# Side-chain swaps in a nanobody modelled against a YbjN domain protein

The target was a YbjN domain-containing protein from a Planctomycetota bacterium.

Target sequence: MKFREIVDSIAAACNWQVTEEENGSICIEVPTGDDRTQMVLITDDVDIAEQPIVRYWSVIGPSEGIEFRRCLEENCKLAYGAFALKEEQLVLMDTQLVQDADPMEVGASIGNLAAYADRYERDLFEVDKY

Starting nanobody, numbered sequentially rather than by an antibody scheme: QVKLEESGGGLVQAGGSLRLSCAASGSLDDIHSIGWFRQAPGKEREFVADITRLLGVKYYADSVKGRFTIYRDNYKNTVYLQMNSLKPEDTAVYYCNAYDRDADLHYWGQGTQVTVSS

Computed backbone of the complex, before any changes:
Amino acid sequence: MKFREIVDSIAAACNWQVTEEENGSICIEVPTGDDRTQMVLITDDVDIAEQPIVRYWSVIGPSEGIEFRRCLEENCKLAYGAFALKEEQLVLMDTQLVQDADPMEVGASIGNLAAYADRYERDLFEVDKY
Amino acid sequence: QVKLEESGGGLVQAGGSLRLSCAASGSLDDIHSIGWFRQAPGKEREFVADITRLLGVKYYADSVKGRFTIYRDNYKNTVYLQMNSLKPEDTAVYYCNAYDRDADLHYWGQGTQVTVSS
Repeated sequence: MKFREIVDSIAAACNWQVTEEENGSICIEVPTGDDRTQMVLITDDVDIAEQPIVRYWSVIGPSEGIEFRRCLEENCKLAYGAFALKEEQLVLMDTQLVQDADPMEVGASIGNLAAYADRYERDLFEVDKY
Repeated sequence: QVKLEESGGGLVQAGGSLRLSCAASGSLDDIHSIGWFRQAPGKEREFVADITRLLGVKYYADSVKGRFTIYRDNYKNTVYLQMNSLKPEDTAVYYCNAYDRDADLHYWGQGTQVTVSS
């Protein structure tokens, strides 16, 4: 099964909205509760042996003011993905070989990155409890 | 299930400094942020500052920005409030607060008195 067919199958099963960017990247809108959604971007790349891979990205928010040591410590706890910096944005990123992709692993990567990124993004928002 | 113990309050002259400490213990996994509120006599309790548990993002009330700094010790589960350039208007009982966002629950310490004399 081609990687794109796996993504479309998972998105249909989970009722996730899928769009394709002009550059061929796949954008997935994942519901994360309370009418919130989190975007997961999937981009193509190659590994050091030039085998096709995909990268999953989910933006948390601007990196200014964040204790990056905390992000590194959190990386040891995450079951899926890791914190990274991308163009001044704090993101979660995960990587997968295309030839080894299966629906459960793809779904877990998309779903967990979205859930984790949403939780960390909520950490950035000022809570109107004050 | 969450216990908060404040320390570091006292009497200080205007322009002086104090550092408050809040030692947190118990079940902290569900806590979104730990911070400080204060209550002057005859007034309602008001927010001062907090720091989020996961990413360490800091928030301050407008009245204390630039004068107060919140930070924490990674190893002791202790949150500090460094208060500089203190004014008589900062006189209050300062309460440590831990906030469980999903349950909308506040946990409070016993409070520590800060008195700023003219």

All the structures and binding outcomes below were computed, and none was measured in a lab.

## 1. L55G and H106Q

The first mutant combined L55G in the nanobody's CDR2 loop with H106Q in CDR3, and it came out behind the starting design in the prediction. The swaps removed a hydrophobic side chain and traded a ring for a flexible amide. Neither design could be placed reliably on the target, so there were no contacts to explain the drop.

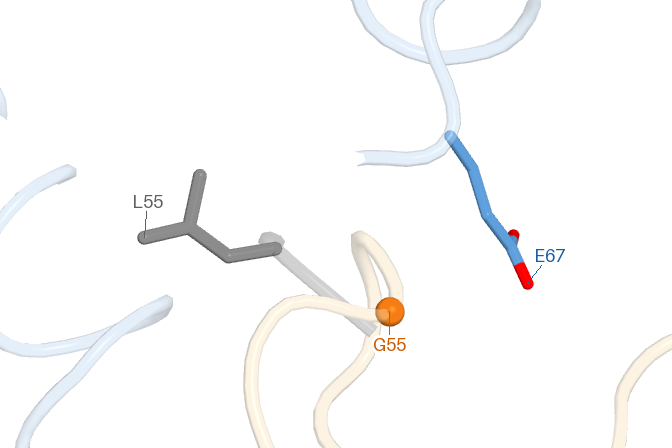
L55G near the target's Glu67, with the old binder overlaid on the new pose, the old side chain in gray, the new one in orange and target residues in blue. Each close-up shows one of several predicted models, with close polar atoms joined by dashes; the text follows the consensus of the predictions, so the two can differ.

## 2. L55V and Y99F

With L55V in CDR2 and Y99F in CDR3, the prediction put this mutant behind the start. Valine is shorter than leucine, and phenylalanine is tyrosine without its hydroxyl. The binding position stayed uncertain, leaving the cause unknown, and the start remained the running best.

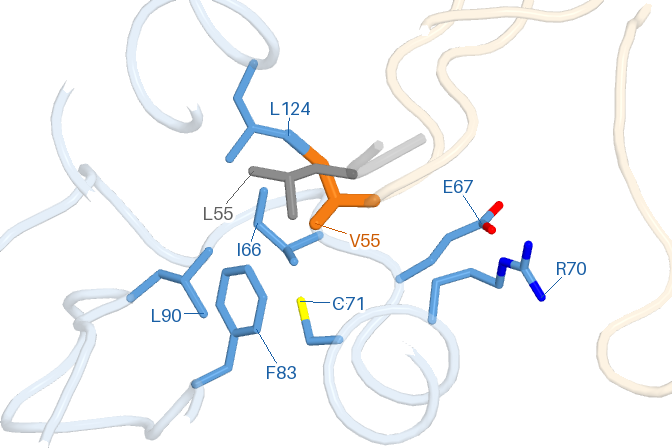
L55V with the target's Ile66, Glu67, Arg70, Cys71, Phe83, Leu90 and Leu124.

## 3. S33E and D102G

S33E in CDR1, paired with D102G in CDR3, came out behind in the prediction. In effect, a negative charge moved from one loop to another. Again there was no trustworthy model of the complex to interpret, and both swaps were dropped.

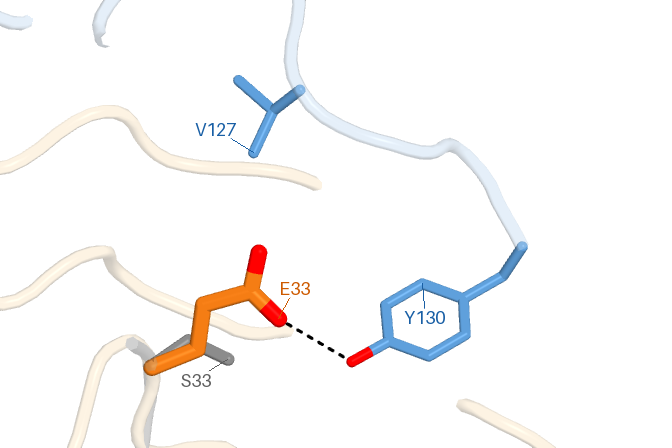
S33E near the target's Val127 and Tyr130, with the old binder overlaid on the new pose.

## 4. R53G and L54K

The neighbouring CDR2 swaps R53G and L54K came out far ahead in the prediction, and this mutant became the running best.

For the first time, the nanobody settled into a credible position. Its new Lys54 lay against the target's Glu74 and formed a salt bridge with it, while its backbone hydrogen-bonded to the target's Asp123. The nanobody's Gly53 only grazed the target's Asp123 and Leu124. Removing the bulky arginine may have let the loop approach, and lysine suited the acidic surroundings, but the credit could not be divided between the two.

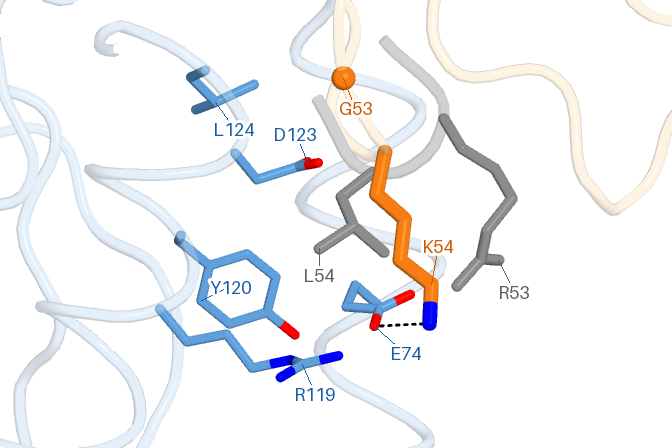
L54K and R53G with the target's Glu74, Arg119, Tyr120, Asp123 and Leu124.

## 5. K58R and Y59E

Next came K58R and Y59E, further along CDR2. The pair finished ahead in the prediction and was carried into the running best.

The nanobody's Arg58 kept the lysine's main-chain hydrogen bond with the target's Gly65 and also rested against that residue. The old Tyr59 had hydrogen-bonded to the backbone of the target's Leu124 and leaned on Val127 and Lys129, whereas Glu59 merely brushed Lys129.

Elsewhere, the nanobody's His32 gained packing against the target's Asp123 and Val127, and its Phe37 against Tyr130. Its Phe47 and Asp50 lost packing against the target's Lys129, as did its Lys54 against Glu74. An acid near the target's lysine may have helped, but such mixed changes gave no single explanation.

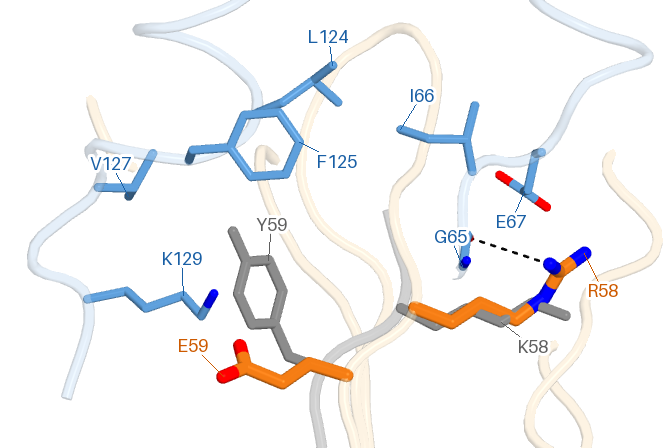
Y59E and K58R with the target's Gly65, Ile66, Glu67, Leu124, Phe125, Val127 and Lys129.

## 6. D50N and I51L

D50N and I51L, both in CDR2, left this mutant far behind the running best in the prediction.

The nanobody's Asp50 had formed a salt bridge with the target's Lys129 and had both touched and hydrogen-bonded to Tyr130. Asparagine, similar in shape but neutral, held no lasting contact. Leu51 pressed more closely on the target's Glu67 than isoleucine had, but the nanobody also lost the hydrogen bond from its Thr52 to Lys129 and the salt bridge from its Arg101 to Asp123. The missing charge at position 50 was the likeliest cause, though it was not tested alone.

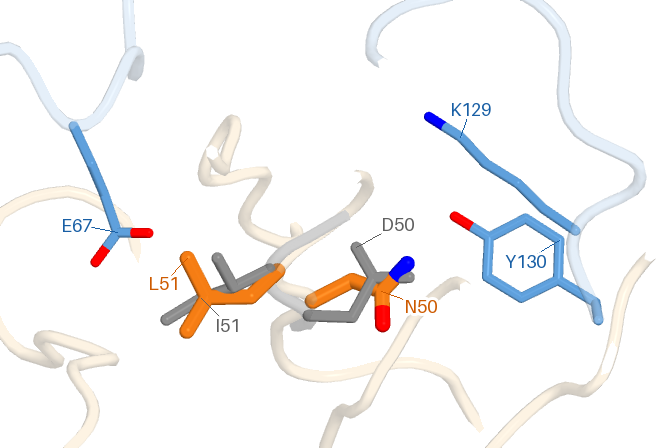
D50N and I51L with the target's Glu67, Lys129 and Tyr130.

## 7. T52I and R101L

This mutant carried T52I in CDR2 and R101L in CDR3, and it came out well behind in the prediction.

Both swaps replaced polar contacts with greasy ones. The nanobody's Thr52 had hydrogen-bonded to the target's Lys129, and isoleucine, lacking a hydroxyl, could only lie against it. At position 101, a salt bridge with the target's Asp123 gave way to packing against Val127. The nanobody's His32 also lost its packing against Asp123. This mutant alone could not show which swap was costly.

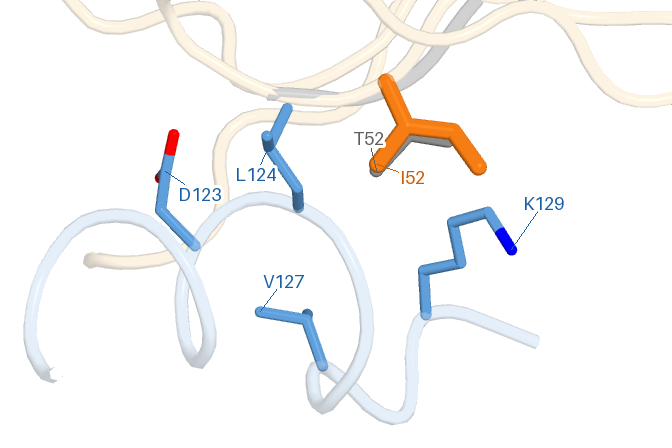
T52I with the target's Asp123, Leu124, Val127 and Lys129.

## 8. S33N and R101G

For S33N in CDR1 together with R101G in CDR3, the prediction was a finish behind the running best.

The nanobody's Ser33 had only skimmed the target's Lys129 and Tyr130, while Asn33 nestled against the former and hydrogen-bonded to the latter. Gly101, however, gave up arginine's salt bridge with the target's Asp123 and offered nothing in its place. The nanobody's His32 lost both its hydrogen bonds and its packing with Asp123. Together, those losses probably outweighed the gains.

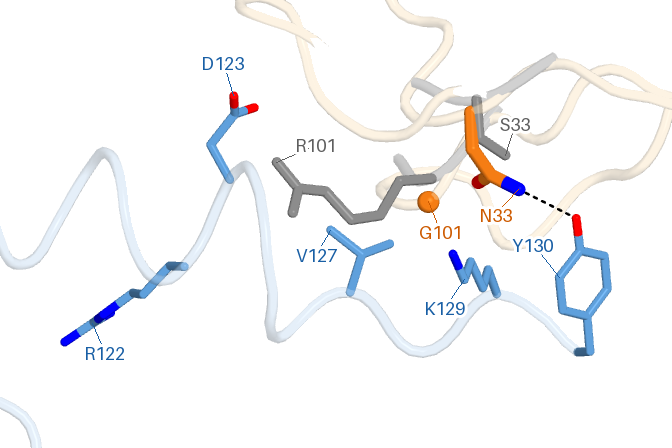
S33N and R101G with the target's Arg122, Asp123, Val127, Lys129 and Tyr130.

## 9. G53A and G56A

G53A and G56A added a methyl group to each of two CDR2 glycines, and the mutant fell far behind in the prediction.

The nanobody's Gly53 had sat just within reach of the target's Asp123 and Leu124, and its Gly56 had shared a main-chain hydrogen bond with Glu67. With the alanines, no dependable complex emerged. Glycine fits tight spaces and allows backbone angles that other residues resist, so one or both positions may have needed those properties.

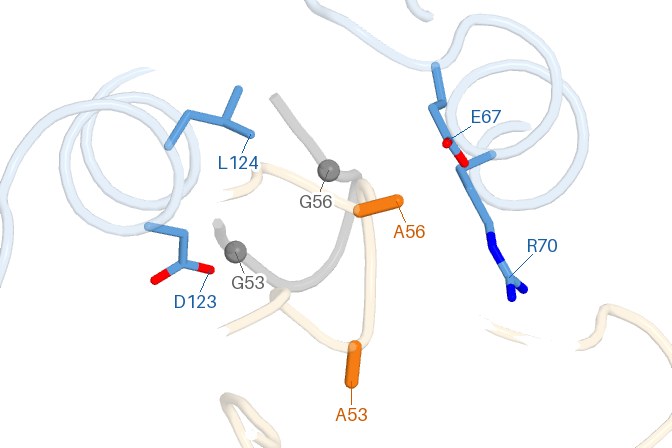
G56A and G53A with the target's Glu67, Arg70, Asp123 and Leu124.

## 10. V57T and Y99D

Combining V57T in CDR2 with Y99D in CDR3 put the mutant a long way behind in the prediction.

The nanobody's Val57 had been tucked against the target's Gly65, Ile66 and Leu124, and its Tyr99 against Lys129. The mutant could no longer be positioned with confidence. Threonine may have brought an unwelcome hydroxyl into a hydrophobic patch, and aspartate lacked the broad ring that had met the lysine. Either could have been responsible.

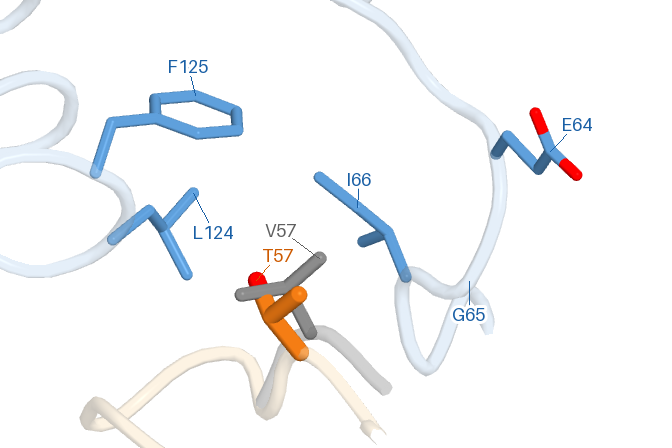
V57T with the target's Glu64, Gly65, Ile66, Leu124 and Phe125.

## 11. D30E and R101L

Here D30E in CDR1 accompanied R101L in CDR3. The mutant came out ahead in the prediction and took over as the running best.

Neither acid at the nanobody's position 30 made a persistent contact. Leu101 again exchanged the salt bridge with the target's Asp123 for hydrophobic packing against Val127. The nanobody's His32 lost its packing against Asp123 but kept its hydrogen bonds, and its Lys54 lost a backbone hydrogen bond to the target's Arg70.

The contacts did not fully explain the gain, and an indirect effect of Glu30 remained possible. They did show that the salt bridge from position 101 was dispensable here. Since mutant 7 shared R101L, its large drop now pointed toward T52I.

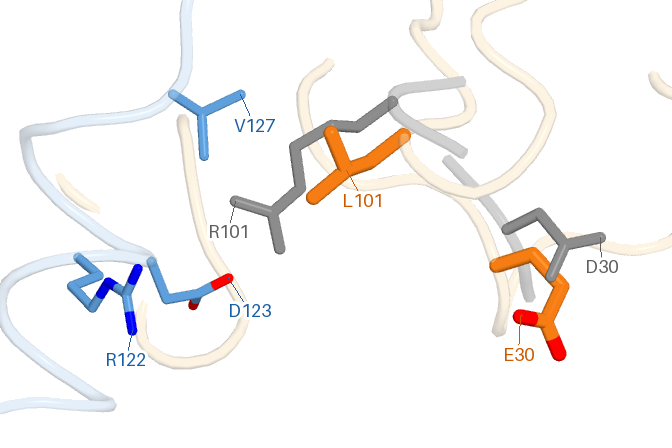
R101L and D30E with the target's Arg122, Asp123 and Val127.

## 12. R58W and Y99W

Two tryptophans, R58W in CDR2 and Y99W in CDR3, came out far behind the running best in the prediction.

The nanobody's Arg58 had rested on the target's Gly65, joined to it by a main-chain hydrogen bond, and its Tyr99 had lain against Lys129. The mutant had no convincing placement. One of the large, rigid rings may not have fitted, though there were no new contacts to confirm it.

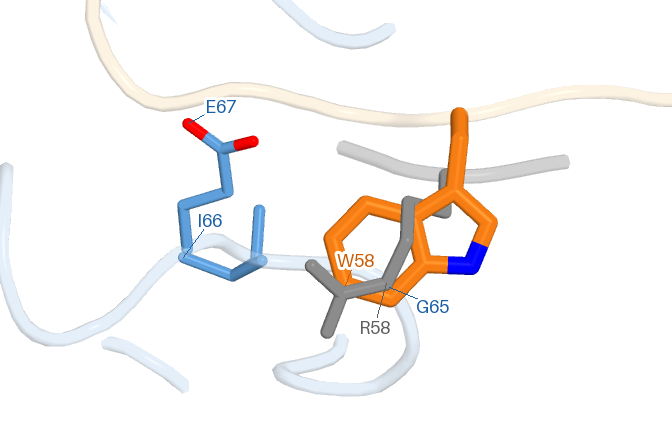
R58W with the target's Gly65, Ile66 and Glu67.

## 13. H32D and N97G

The prediction placed H32D in CDR1, made together with N97G in CDR3, far behind.

The nanobody's His32 had hydrogen-bonded to both the side chain and the backbone of the target's Asp123, with its ring against Val127. Its Asn97 had only lightly touched the target's Tyr130. After the swaps, the binding position became uncertain. An aspartate facing Asp123 would be expected to repel it, making H32D the stronger suspect, although the glycine could also have loosened CDR3.

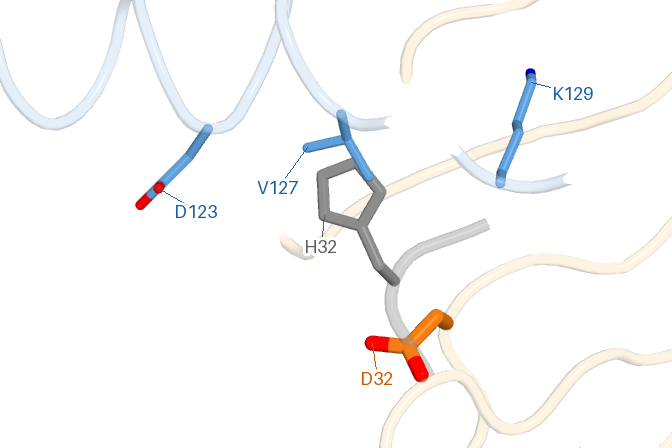
H32D with the target's Asp123, Val127 and Lys129.

## 14. D50W and G53K

With D50W and G53K in CDR2, this mutant trailed far behind in the prediction.

The nanobody shifted on the target. Its Trp50 lay against the target's Val127 and Lys129, without aspartate's salt bridge to Lys129 or hydrogen bond to Tyr130. Its Lys53 made only glancing contact with the target's Arg70 and Asp123. The nanobody's His32 lost its hold on Asp123 and Val127 and bonded instead to the backbone of Arg122. The result fitted mutants 6 and 9 in suggesting a preference for an acid at position 50 and no side chain at 53.

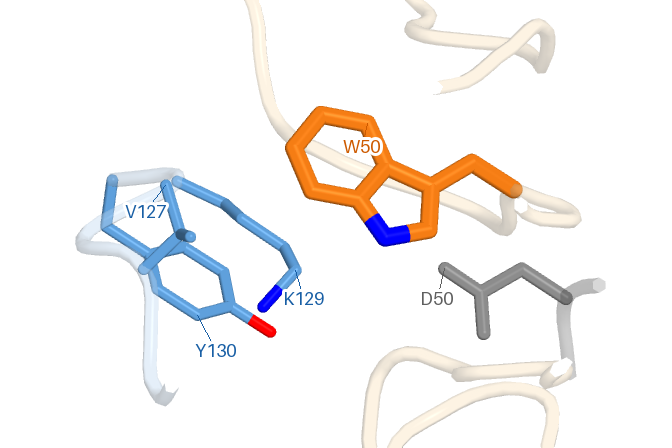
D50W with the target's Val127, Lys129 and Tyr130.

## 15. G56R and R58T

G56R and R58T, both in CDR2, came out behind by a wide margin in the prediction.

The nanobody's Gly56 and Arg58 had paired their main chains with the target's Glu67 and Gly65, respectively. The mutant yielded no reliable complex. Although arginine might seem a good partner for Glu67, the existing bond ran through the backbone, and a side chain at position 56 may have disturbed it. Threonine at 58 could also have contributed.

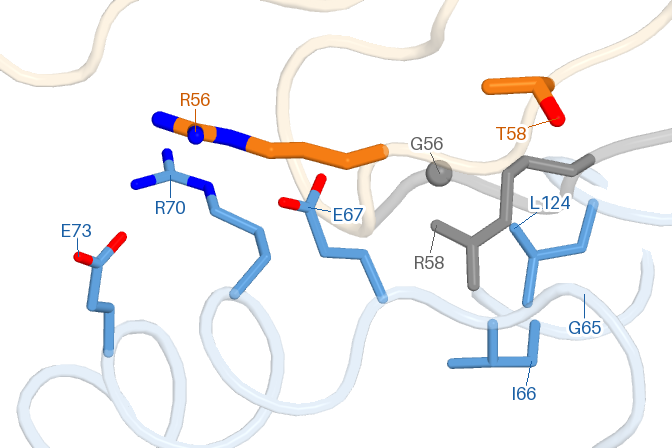
G56R and R58T with the target's Gly65, Ile66, Glu67, Arg70, Glu73 and Leu124.

## The final design

Mutant 11 was the best overall, carrying D30E, R53G, L54K, K58R, Y59E and R101L. It came out far ahead of the start in the prediction, with a moderately confident modelled interface.

Final sequence: QVKLEESGGGLVQAGGSLRLSCAASGSLDEIHSIGWFRQAPGKEREFVADITGKLGVREYADSVKGRFTIYRDNYKNTVYLQMNSLKPEDTAVYYCNAYDLDADLHYWGQGTQVTVSS

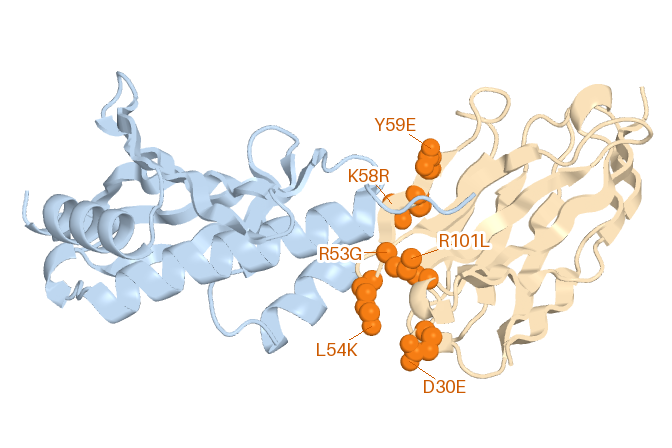
The whole final complex, with the target in pale blue, the nanobody in pale orange and the side chains that differ from the start as orange spheres.

## What this target wants from a binder

The predictions favored a CDR2 that lay close against the target. The nanobody's Leu55 met the target's Cys71, Glu74, Phe83, Tyr120 and Leu124, while its Val57 met Gly65, Ile66, Leu124 and Phe125, so both positions appeared to call for hydrophobic side chains. Around them, the backbones of the nanobody's Lys54, Gly56 and Arg58 hydrogen-bonded to the target's Asp123, Glu67 and Gly65, respectively. Glycine was favored at 53 and 56.

At the target's Lys129 and Tyr130, the models favored acids and a hydroxyl backed by aromatic rings. In the final complex, the nanobody's Asp50 and Glu59 formed salt bridges with Lys129, its Thr52 hydrogen-bonded to that lysine, and its Tyr99 lay alongside. The nanobody's Phe37, Phe47 and His106 gathered around Tyr130. Nearby, the target's Asp123 suited a hydrogen-bonding histidine at nanobody position 32, and its Val127 a leucine at 101. From the framework, the nanobody's Arg72 added a salt bridge with the target's Glu67, despite sitting near the like-charged Arg70.

The predictions argued against removing the nanobody's charge at 50 or its hydroxyl at 52, adding side chains at 53 or 56, and putting an acid at 32. Shrinking Leu55, making 57 polar and replacing Tyr99 also featured only in mutants that fell behind. Because every swap was tested as part of a pair, each of these preferences remained an inference.